Mutating a minibinder against a Pseudomonas ferredoxin-type protein

The target was the 2Fe-2S ferredoxin-type domain-containing protein from Pseudomonas sp. SSM44.

Target sequence: MANRSLQLTLNGNAAEPVDIPDDLLMIDYLHEYKNLTGSRLGCGQGICHACVVIVDNPDGTSEEVRTCITGAHYFAGKRVRTIEGHATRDDEGKVTQLNPIQQRFVDEFAFQCSYCAPGFVNAATVLVEKLQRQPVAKSQLEKVVEDSLGHHICRCTGYVRYFSATRNVLTELGLVREG

Starting binder sequence: GSPFRDVFENLFGIILLVGDYNPFQVLKLQFEEDEERMRRFVRRMVENGFSAEDVRQVFELIREQVDPDDREEYRRFVDRFMRVFEEEERRYHQ

In silico complex, binder last:
Amino acid sequence: MANRSLQLTLNGNAAEPVDIPDDLLMIDYLHEYKNLTGSRLGCGQGICHACVVIVDNPDGTSEEVRTCITGAHYFAGKRVRTIEGHATRDDEGKVTQLNPIQQRFVDEFAFQCSYCAPGFVNAATVLVEKLQRQPVAKSQLEKVVEDSLGHHICRCTGYVRYFSATRNVLTELGLVREG
Amino acid sequence: GSPFRDVFENLFGIILLVGDYNPFQVLKLQFEEDEERMRRFVRRMVENGFSAEDVRQVFELIREQVDPDDREEYRRFVDRFMRVFEEEERRYHQ
């Protein structure tokens, strides 16, 4: 397999093009070529969702993609967000503010298994952004949270707290309609 | 899990939420100017039986990843955190 140049946008910045093998997995690209280690290799088989990143589509929608089963070249020309891209940073790269999901997870002690937290943050962030375009009815709140986070596997009690914290953020941001 | 591993995963988990291995920036952002948040976090650690010795050892491991220029400030942060820890230990045992 020949190496080919990969060009994409990572966390709002054009990533330096690099030549990578055709069959390199995205998780390995992030870890070995870009030193973005926040995406976690969990099961390696696409089941636990610890490895997901966000792909932002030109139409303004976003999707989660599991990097442990997806080749890096799939992301050519795409806009990708990883866990490193959610916090607000100053000109020196210093974190100055967590995003609302990150902050709520800290405040409610949502995690005890640090390995799964980046995946849950990404999933919840996609949900928040989706509902900012079209808020959800209160009767559907539990369903949308479960549909968004329910495929993520967490082996500790933090699992329930991820769901609770996410519901609280959605309510706090005014994304839940009466009825 | 062992008490040391539990302490490590709780403190490290806060750092991993950013996905960035600059751990002192995240710890400082969360705790330095919000004493109530620090006390709630410390109280949880005490209630789960974490020892001051284990917590100090985890902070020493984190120190390895702290920018050398920030290590004195980091040490003062750890001293303050551990002072809060000792206060909450005393309250818990009353």
């Amino acid at each position: 397999m020949a190496n080919r140049s990969l060009q994409l946008t990572l966390n709002g910045n054009a990533a330096e093009p690099v030549d990578i093998p055709d069959d390199l997995l995205m998780i390995d690209y992030l870890h070995e070529y870009k030193n973005l280690t926040g995406s976690r290799l969990g099961c390696g088989q696409g089941i636990c969702h610890a490895c997901v990143v966000i792909v932002d589509n030109p139409d303004g929608t976003s999707e989660e993609v599991r990097t442990c089963i997806t080749g890096a070249h799939y992301f050519a020309g795409k806009r990708v967000r990883t866990i490193e891209g959610h916090a607000t940073r100053d000109d020196e790269g210093k974190v100055t503010q967590l995003n609302p999901i990150q902050q709520r997870f800290v405040d409610e002690f949502a995690f005890q298994c640090s390995y799964c937290a980046p995946g849950f943050v990404n999933a919840a962030t996609v949900l928040v952004e989706k509902l900012q375009r079209q808020p959800v009815a209160k009767s559907q709140l539990e369903k949308v949270v479960e549909d968004s986070l329910g495929h993520h596997i967490c082996r500790c009690t933090g699992y329930v707290r991820y769901f609770s914290a996410t519901r609280n953020v959605l309510t706090e941001l005014g994304l839940v309609r009466e009825g | 899990g062992s008490p040391f591993r539990d302490v490590f995963e709780n403190l490290f988990g806060i750092i991993l939420l950013v996905g960035d291995y600059n751990p002192f920036q995240v710890l400082k952002l969360q705790f330095e100017e919000d004493e109530e948040r620090m006390r709630r976090f410390v109280r949880r650690m005490v209630e789960n039986g974490f020892s001051a010795e284990d917590v100090r050892q985890v902070f020493e491991l984190i120190r390895e990843q702290v920018d050398p220029d920030d290590r004195e400030e980091y040490r003062r942060f750890v001293d303050r955190f551990m002072r809060v820890f000792e206060e909450e230990e005393r309250r818990y045992h009353q």

All structures and binding outcomes here came from computation, and none was measured.

The first step mutated R to S at position 37, in the binder's third helix, where the arginine formed a salt bridge with target D107. This was predicted to destabilize the complex relative to the starting design, which remained the incumbent. The variant could not be placed reliably on the target, plausibly because short, neutral serine cannot replace the charge pair.

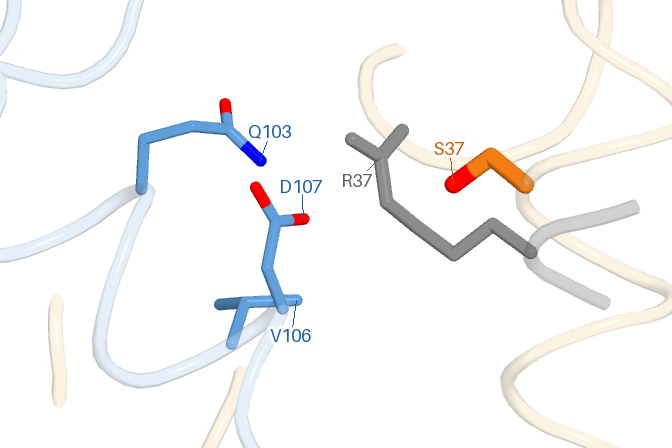
R to S at position 37 near target Q103, V106 and D107, with the old side chain gray, the new one orange and target residues blue. Here and below, any dashes link polar atoms that lie close in one sampled model; some don't hold up in repeat predictions, and the text doesn't count them.

Next came L to A at position 16, in the first helix, with R to D at position 37. L16 had rested against target S114, and R37 had paired with target D107. The prediction was a less stable complex, with no dependable binding geometry. Alanine offers less surface and aspartate could repel D107, so either may have contributed.

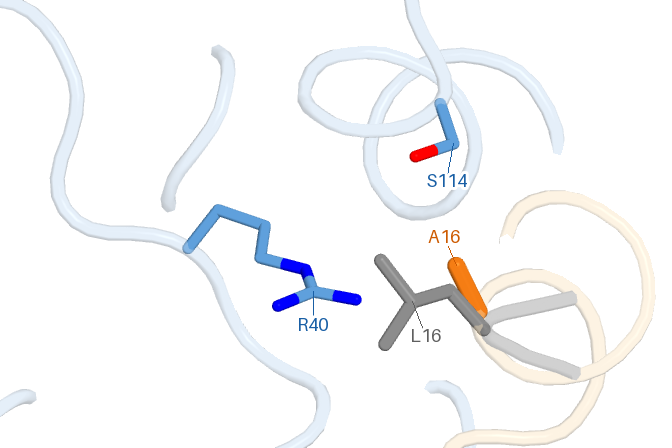
L to A at position 16, with target R40 and S114.

Another step combined N to A at position 10, where the first helix grazed target F111, with R to E at position 37, the partner of target D107. Together they were predicted to destabilize the complex. The binder's placement was again uncertain, though an acid facing an acid was a likely liability.

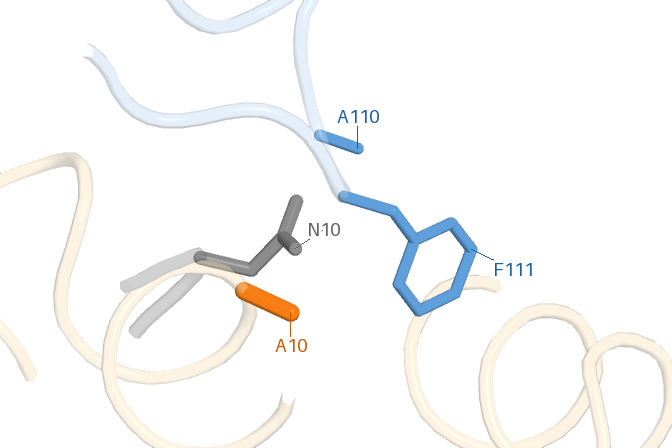
N to A at position 10, with target A110 and F111.

In the second helix, Q30 lay against target L98 and V106 and hydrogen-bonded to Q103. Mutating Q to W at position 30 lowered the predicted stability and left no trustworthy model of the complex. The bulky ring may have been unable to fit while preserving that hydrogen bond.

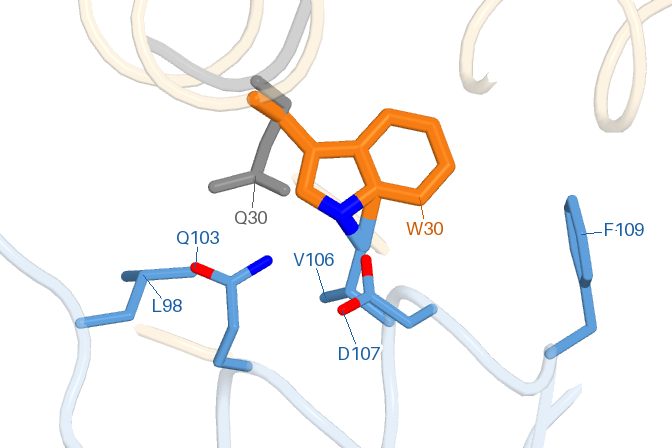
Q to W at position 30, with target L98, Q103, V106, D107 and F109.

The following step changed L to Y at position 16, whose leucine touched target S114. It was predicted to stabilize the complex, and the variant became the incumbent. Tyrosine kept that contact and reached target R40, Y115 and P118, so its broad ring probably covered surface that leucine had left open. Elsewhere, binder V18 gained a backbone hydrogen bond to target R89, while binder Y21 lost its bond to target T37.

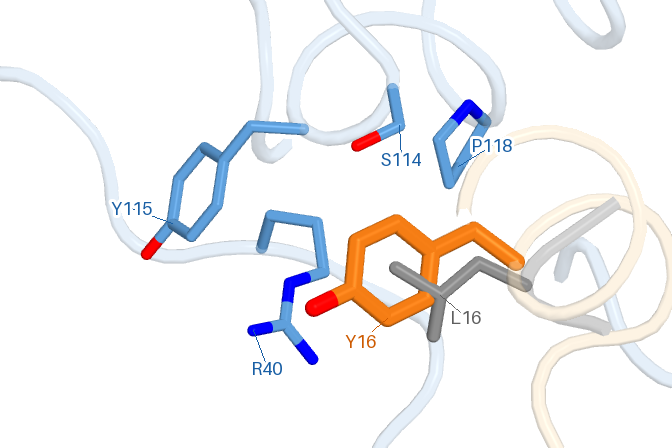
L to Y at position 16, with target R40, S114, Y115 and P118.

Two second-helix mutations followed, L to R at position 29 and Q to R at position 30. L29 had covered target V95 and T96, while Q30 had contacted target L98, V106 and Q103. The pair was predicted to destabilize the complex severely. No reliable arrangement emerged, perhaps because this largely nonpolar patch accommodates charges poorly.

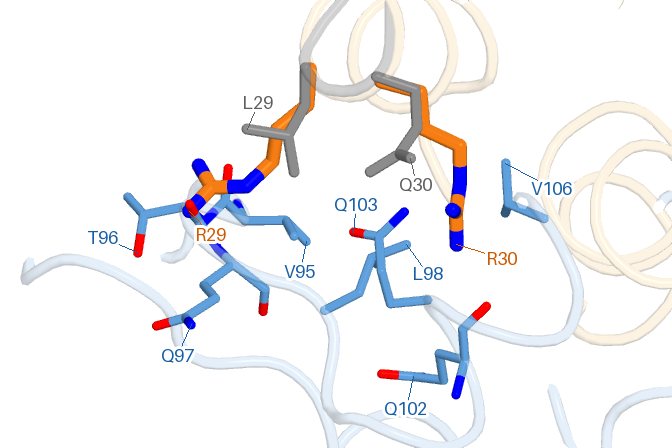
L to R at position 29 and Q to R at position 30, overlaid on the earlier design's pose, with target V95 to L98, Q102, Q103 and V106.

N to R at position 10 was then paired with L to F at position 29. In the incumbent, N10 touched target F109 and hydrogen-bonded to the F111 backbone, and L29 lay on target V95 and T96. Predicted stability fell. Yet R10 added contacts with target Q112, and F29 extended to target Q97 and L98. Possible costs were the positive charge of R10 near target R161 and the loss of binder Q30's contact with L98.

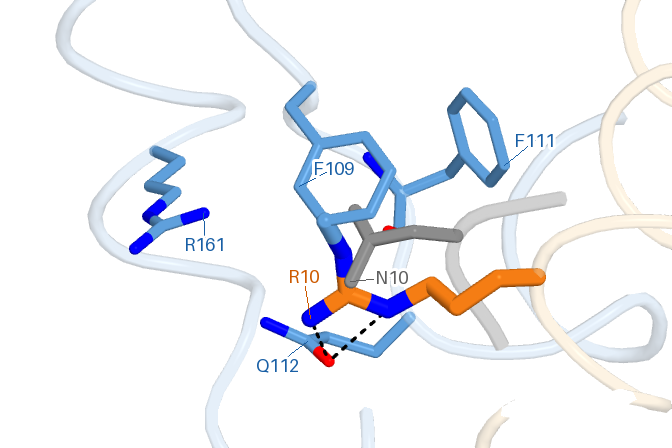
N to R at position 10, with target F109, F111, Q112 and R161.

The next mutations were N to E at position 48, in the third helix, and F to Y at position 50, in the adjoining loop. N48 had only brushed target F109, and F50 had leaned on it. This combination was predicted to stabilize the complex and was carried forward. Both new residues touched F109, and E48 formed a salt bridge with target R161. That charge pair was a plausible source of the gain, although neither mutation was tested alone.

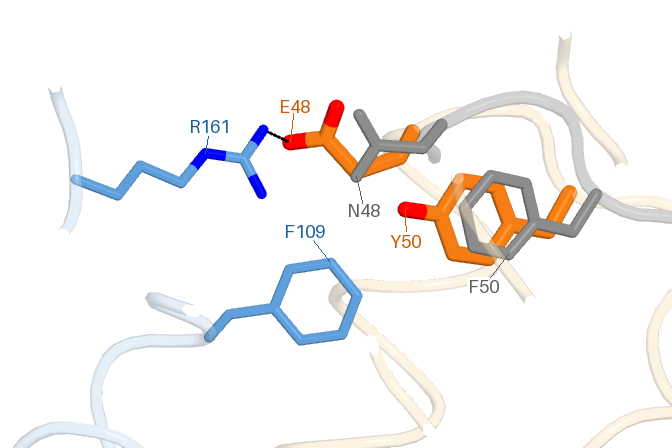
N to E at position 48 and F to Y at position 50, with target F109 and R161.

L to I at position 17 came with V to I at position 18, both in the first helix. L17 had contacted target L98, Q102 and F111, while V18 touched target V95 and bonded through its backbone to R89. The predicted destabilization was large. I17 exchanged L98 for target F105 and V106, I18 reached L98 but lost the R89 bond, and binder Q25 let go of target V95. Isoleucine branches close to the backbone, which may have shifted how the helix sat.

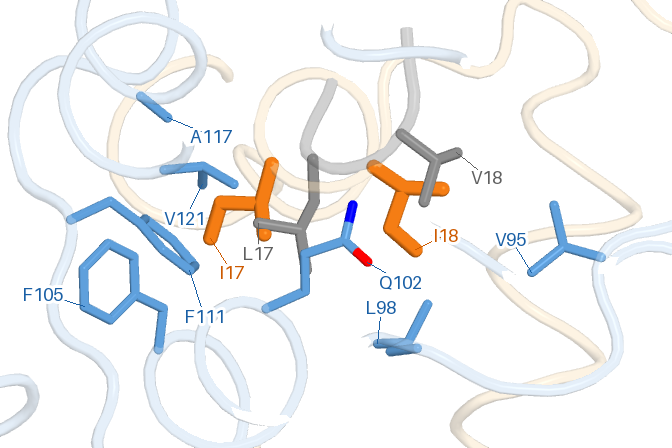
L to I at position 17 and V to I at position 18, with target V95, L98, Q102, F105, F111, A117 and V121.

N to R at position 10 and L to F at position 29 returned on the newer incumbent, where N10 touched target F109 and L29 touched V95 and T96. Once more they were predicted to destabilize the complex. R10 bonded to the target F111 backbone but sat near R161, and F29 again spread to Q97 and L98. Lost contacts from binder I14 to F111, and from binder V18 and Q25 to V95, may have offset those additions.

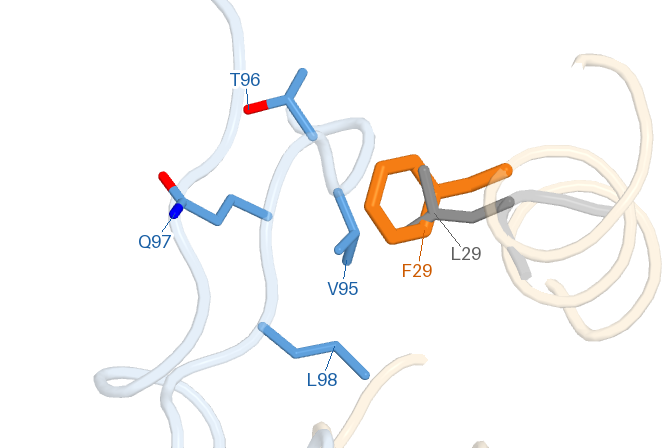
L to F at position 29, with target V95, T96, Q97 and L98.

A further step joined E to N at position 9 with N to R at position 10. Binder E9 had touched target C113 and hydrogen-bonded to S114, and N10 lay on target F109. The complex was predicted to become less stable. N9 turned to target Q112, while R10 bonded to the F111 backbone and approached R161. The shorter residue's loss of the S114 bonds and the like charges were both possible causes.

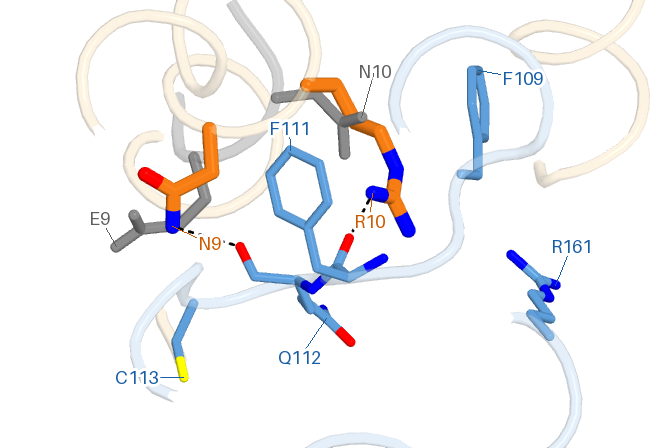
E to N at position 9 and N to R at position 10, with the old binder overlaid on the new pose beside target F109, F111, Q112, C113 and R161.

N to R at position 10 was next combined with D to E at loop position 20. N10 had rested on target F109, and D20 had scarcely reached target E84. These mutations were predicted to stabilize the complex, giving a new incumbent. E20 formed a salt bridge with target R89 and touched V95, while R10 bonded to the target backbone at F109 and F111, still near R161. Since R10 had lost with other partners, glutamate's extra reach may have mattered, but it was not tested separately.

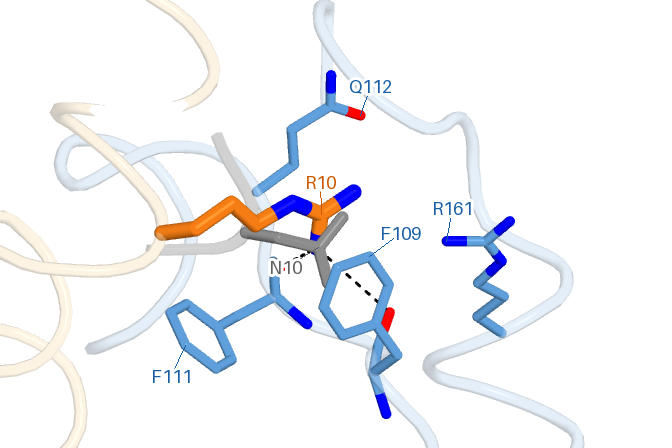
N to R at position 10, with target F109, F111, Q112 and R161.

Four mutations then arrived together: I to L at position 14, V to I at position 18, L to F at position 29 and R to N at position 44. On the target, I14 had touched F111, V18 had met V95, L98 and Q102, L29 had covered V95 and T96, and third-helix R44 had lain on F109 near R161. Predicted stability rose, and all four were kept. L14 added V106, I18 held L98 and Q102, and F29 added Q97 and L98. N44 kept F109 without the like charge, and binder R40 gained a salt bridge to target D107. Fuller nonpolar packing and less repulsion probably helped, though no single mutation could be credited.

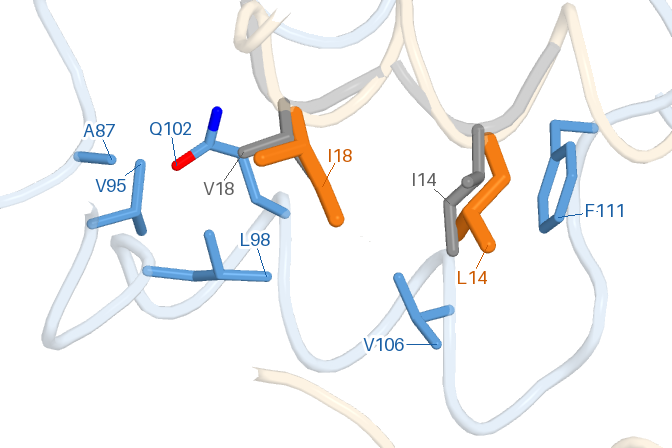
I to L at position 14 and V to I at position 18, with target A87, V95, L98, Q102, V106 and F111.

The next step made L to A at position 17 and E to A at position 48. L17 had nestled among target F105, V106, F111 and A117, and E48 had touched target F109 and paired with R161. A destabilized complex was predicted. A17 retained only F111 and a backbone bond to target Q102, and A48 made no lasting contact. Both the packing and the salt bridge may have been missed.

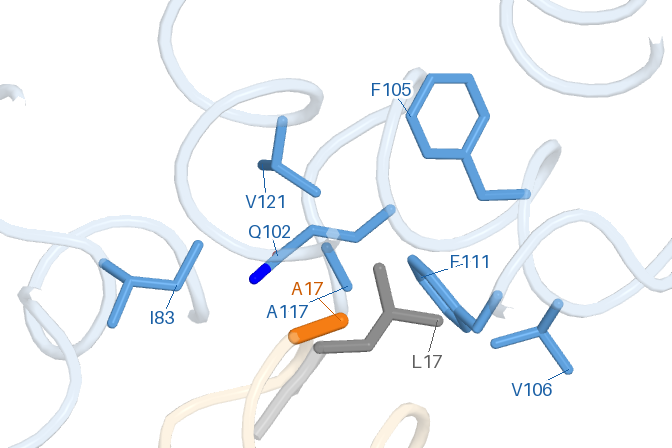
L to A at position 17, with target I83, Q102, F105, V106, F111, A117 and V121.

Another set comprised R to L at position 10, L to F at position 17, Q to L at position 30 and M to Y at position 45. On the target, R10 had engaged F109, F111 and Q112, L17 had filled its nonpolar pocket, Q30 had bonded to Q103, and third-helix M45 had touched F109. The set was predicted to destabilize the complex greatly. F17 reached V121, but L10 kept only Q112, L30 traded its hydrogen bond for V106, and Y45 lost steady contact. The added nonpolar surface apparently could not compensate for these losses.

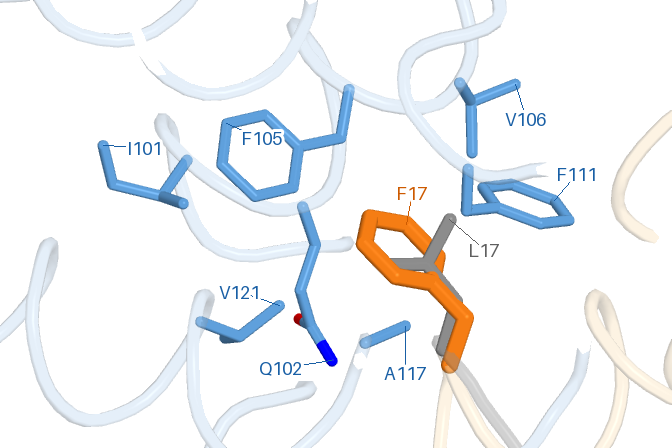
L to F at position 17, with target I101, Q102, F105, V106, F111, A117 and V121.

R to N at position 37 again altered a salt-bridge partner of target D107. By prediction, it destabilized the complex. Asparagine hardly reached D107, and hydrogen bonds from binder Y16 to target R40 and from binder Q30 to target Q103 disappeared. Like the earlier replacements here, it suggested a need for a long, positive side chain.

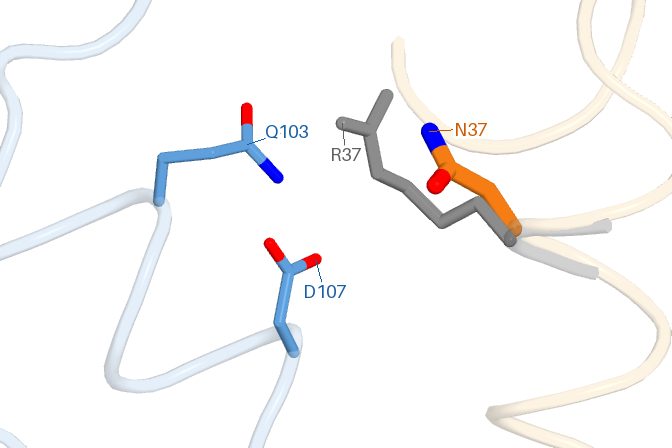
R to N at position 37, with target Q103 and D107.

R to Y at position 10 accompanied L to I at position 17. R10 had hydrogen-bonded to the target backbone at F111 and Q112, and L17 had contacted target F105, V106, F111 and A117. Predicted stability dropped sharply. Y10 touched F111 and Q112 without those bonds, I17 exchanged V106 for target V121, and binder R40 lost its bridge to target D107. Isoleucine at 17 had now featured in two large losses, hinting at a poor fit, though it never appeared alone.

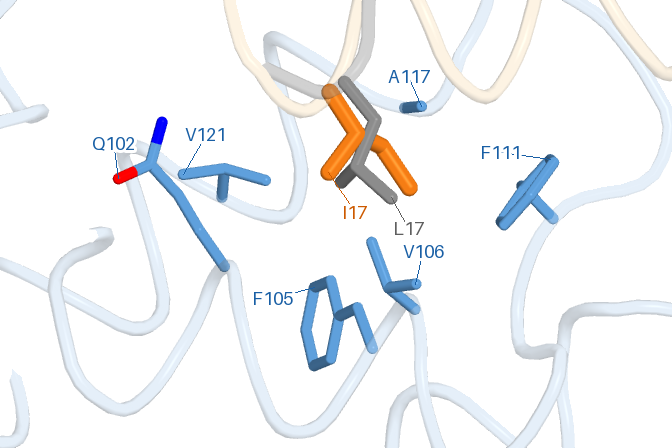
L to I at position 17, with target Q102, F105, V106, F111, A117 and V121.

In the binder's third helix, R to F at position 40 was paired with F to I at position 41. R40 had bridged to target D107, and F41 had spanned target F109 and F111. The pair was predicted to destabilize the complex strongly. Both new residues touched only F109, and binder R10 lost contact with F109 and F111. Losing the charge pair and loosening the aromatic cluster were likely reasons.

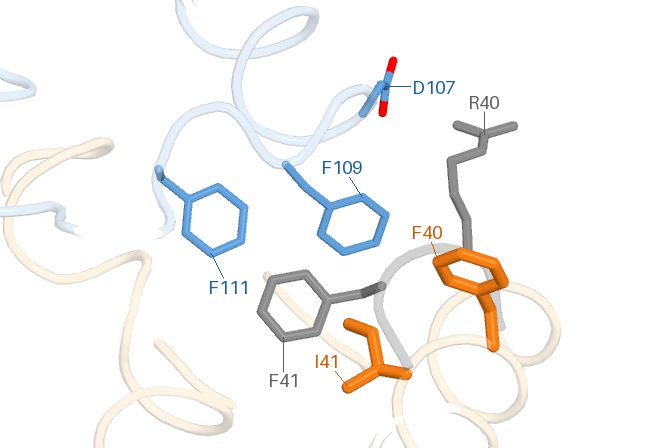
R to F at position 40 and F to I at position 41, with target D107, F109 and F111.

The best design was therefore the incumbent carrying R10, L14, Y16, I18, E20, F29, N44, E48 and Y50. It was predicted to form a far more stable complex than the starting design, with a confidently modelled interface.

Final binder sequence: GSPFRDVFERLFGLIYLIGEYNPFQVLKFQFEEDEERMRRFVRNMVEEGYSAEDVRQVFELIREQVDPDDREEYRRFVDRFMRVFEEEERRYHQ

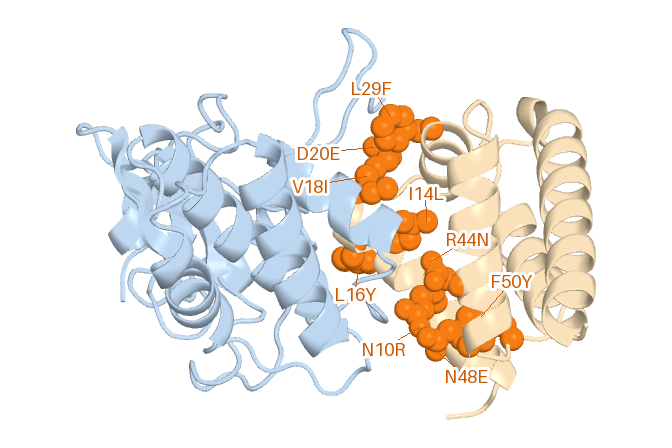
The final complex, with the target pale blue, the binder pale orange and side chains that differ from the start as orange spheres.

Overall, the predictions favored a nonpolar core, with binder L14, L17 and F41 against the target patch of F105, V106, F109 and F111, and binder I18 and F29 over the target's V95 to L98 loop. Tyrosine at binder position 16, beside target R40 and S114, was the only improvement isolated to one mutation. Around the core they favored long, complementary charges, with binder R37 and R40 facing target D107, E20 facing R89 and E48 facing R161. Binder Q30 supplied a hydrogen bond to target Q103, while R10 bonded to the target backbone but improved the prediction only when introduced with E20. The predictions disfavored replacing R37 with a neutral or acidic residue, putting tryptophan at binder position 30 or arginines at both 29 and 30, and every combination that replaced L17 or gave up binder R40 and F41.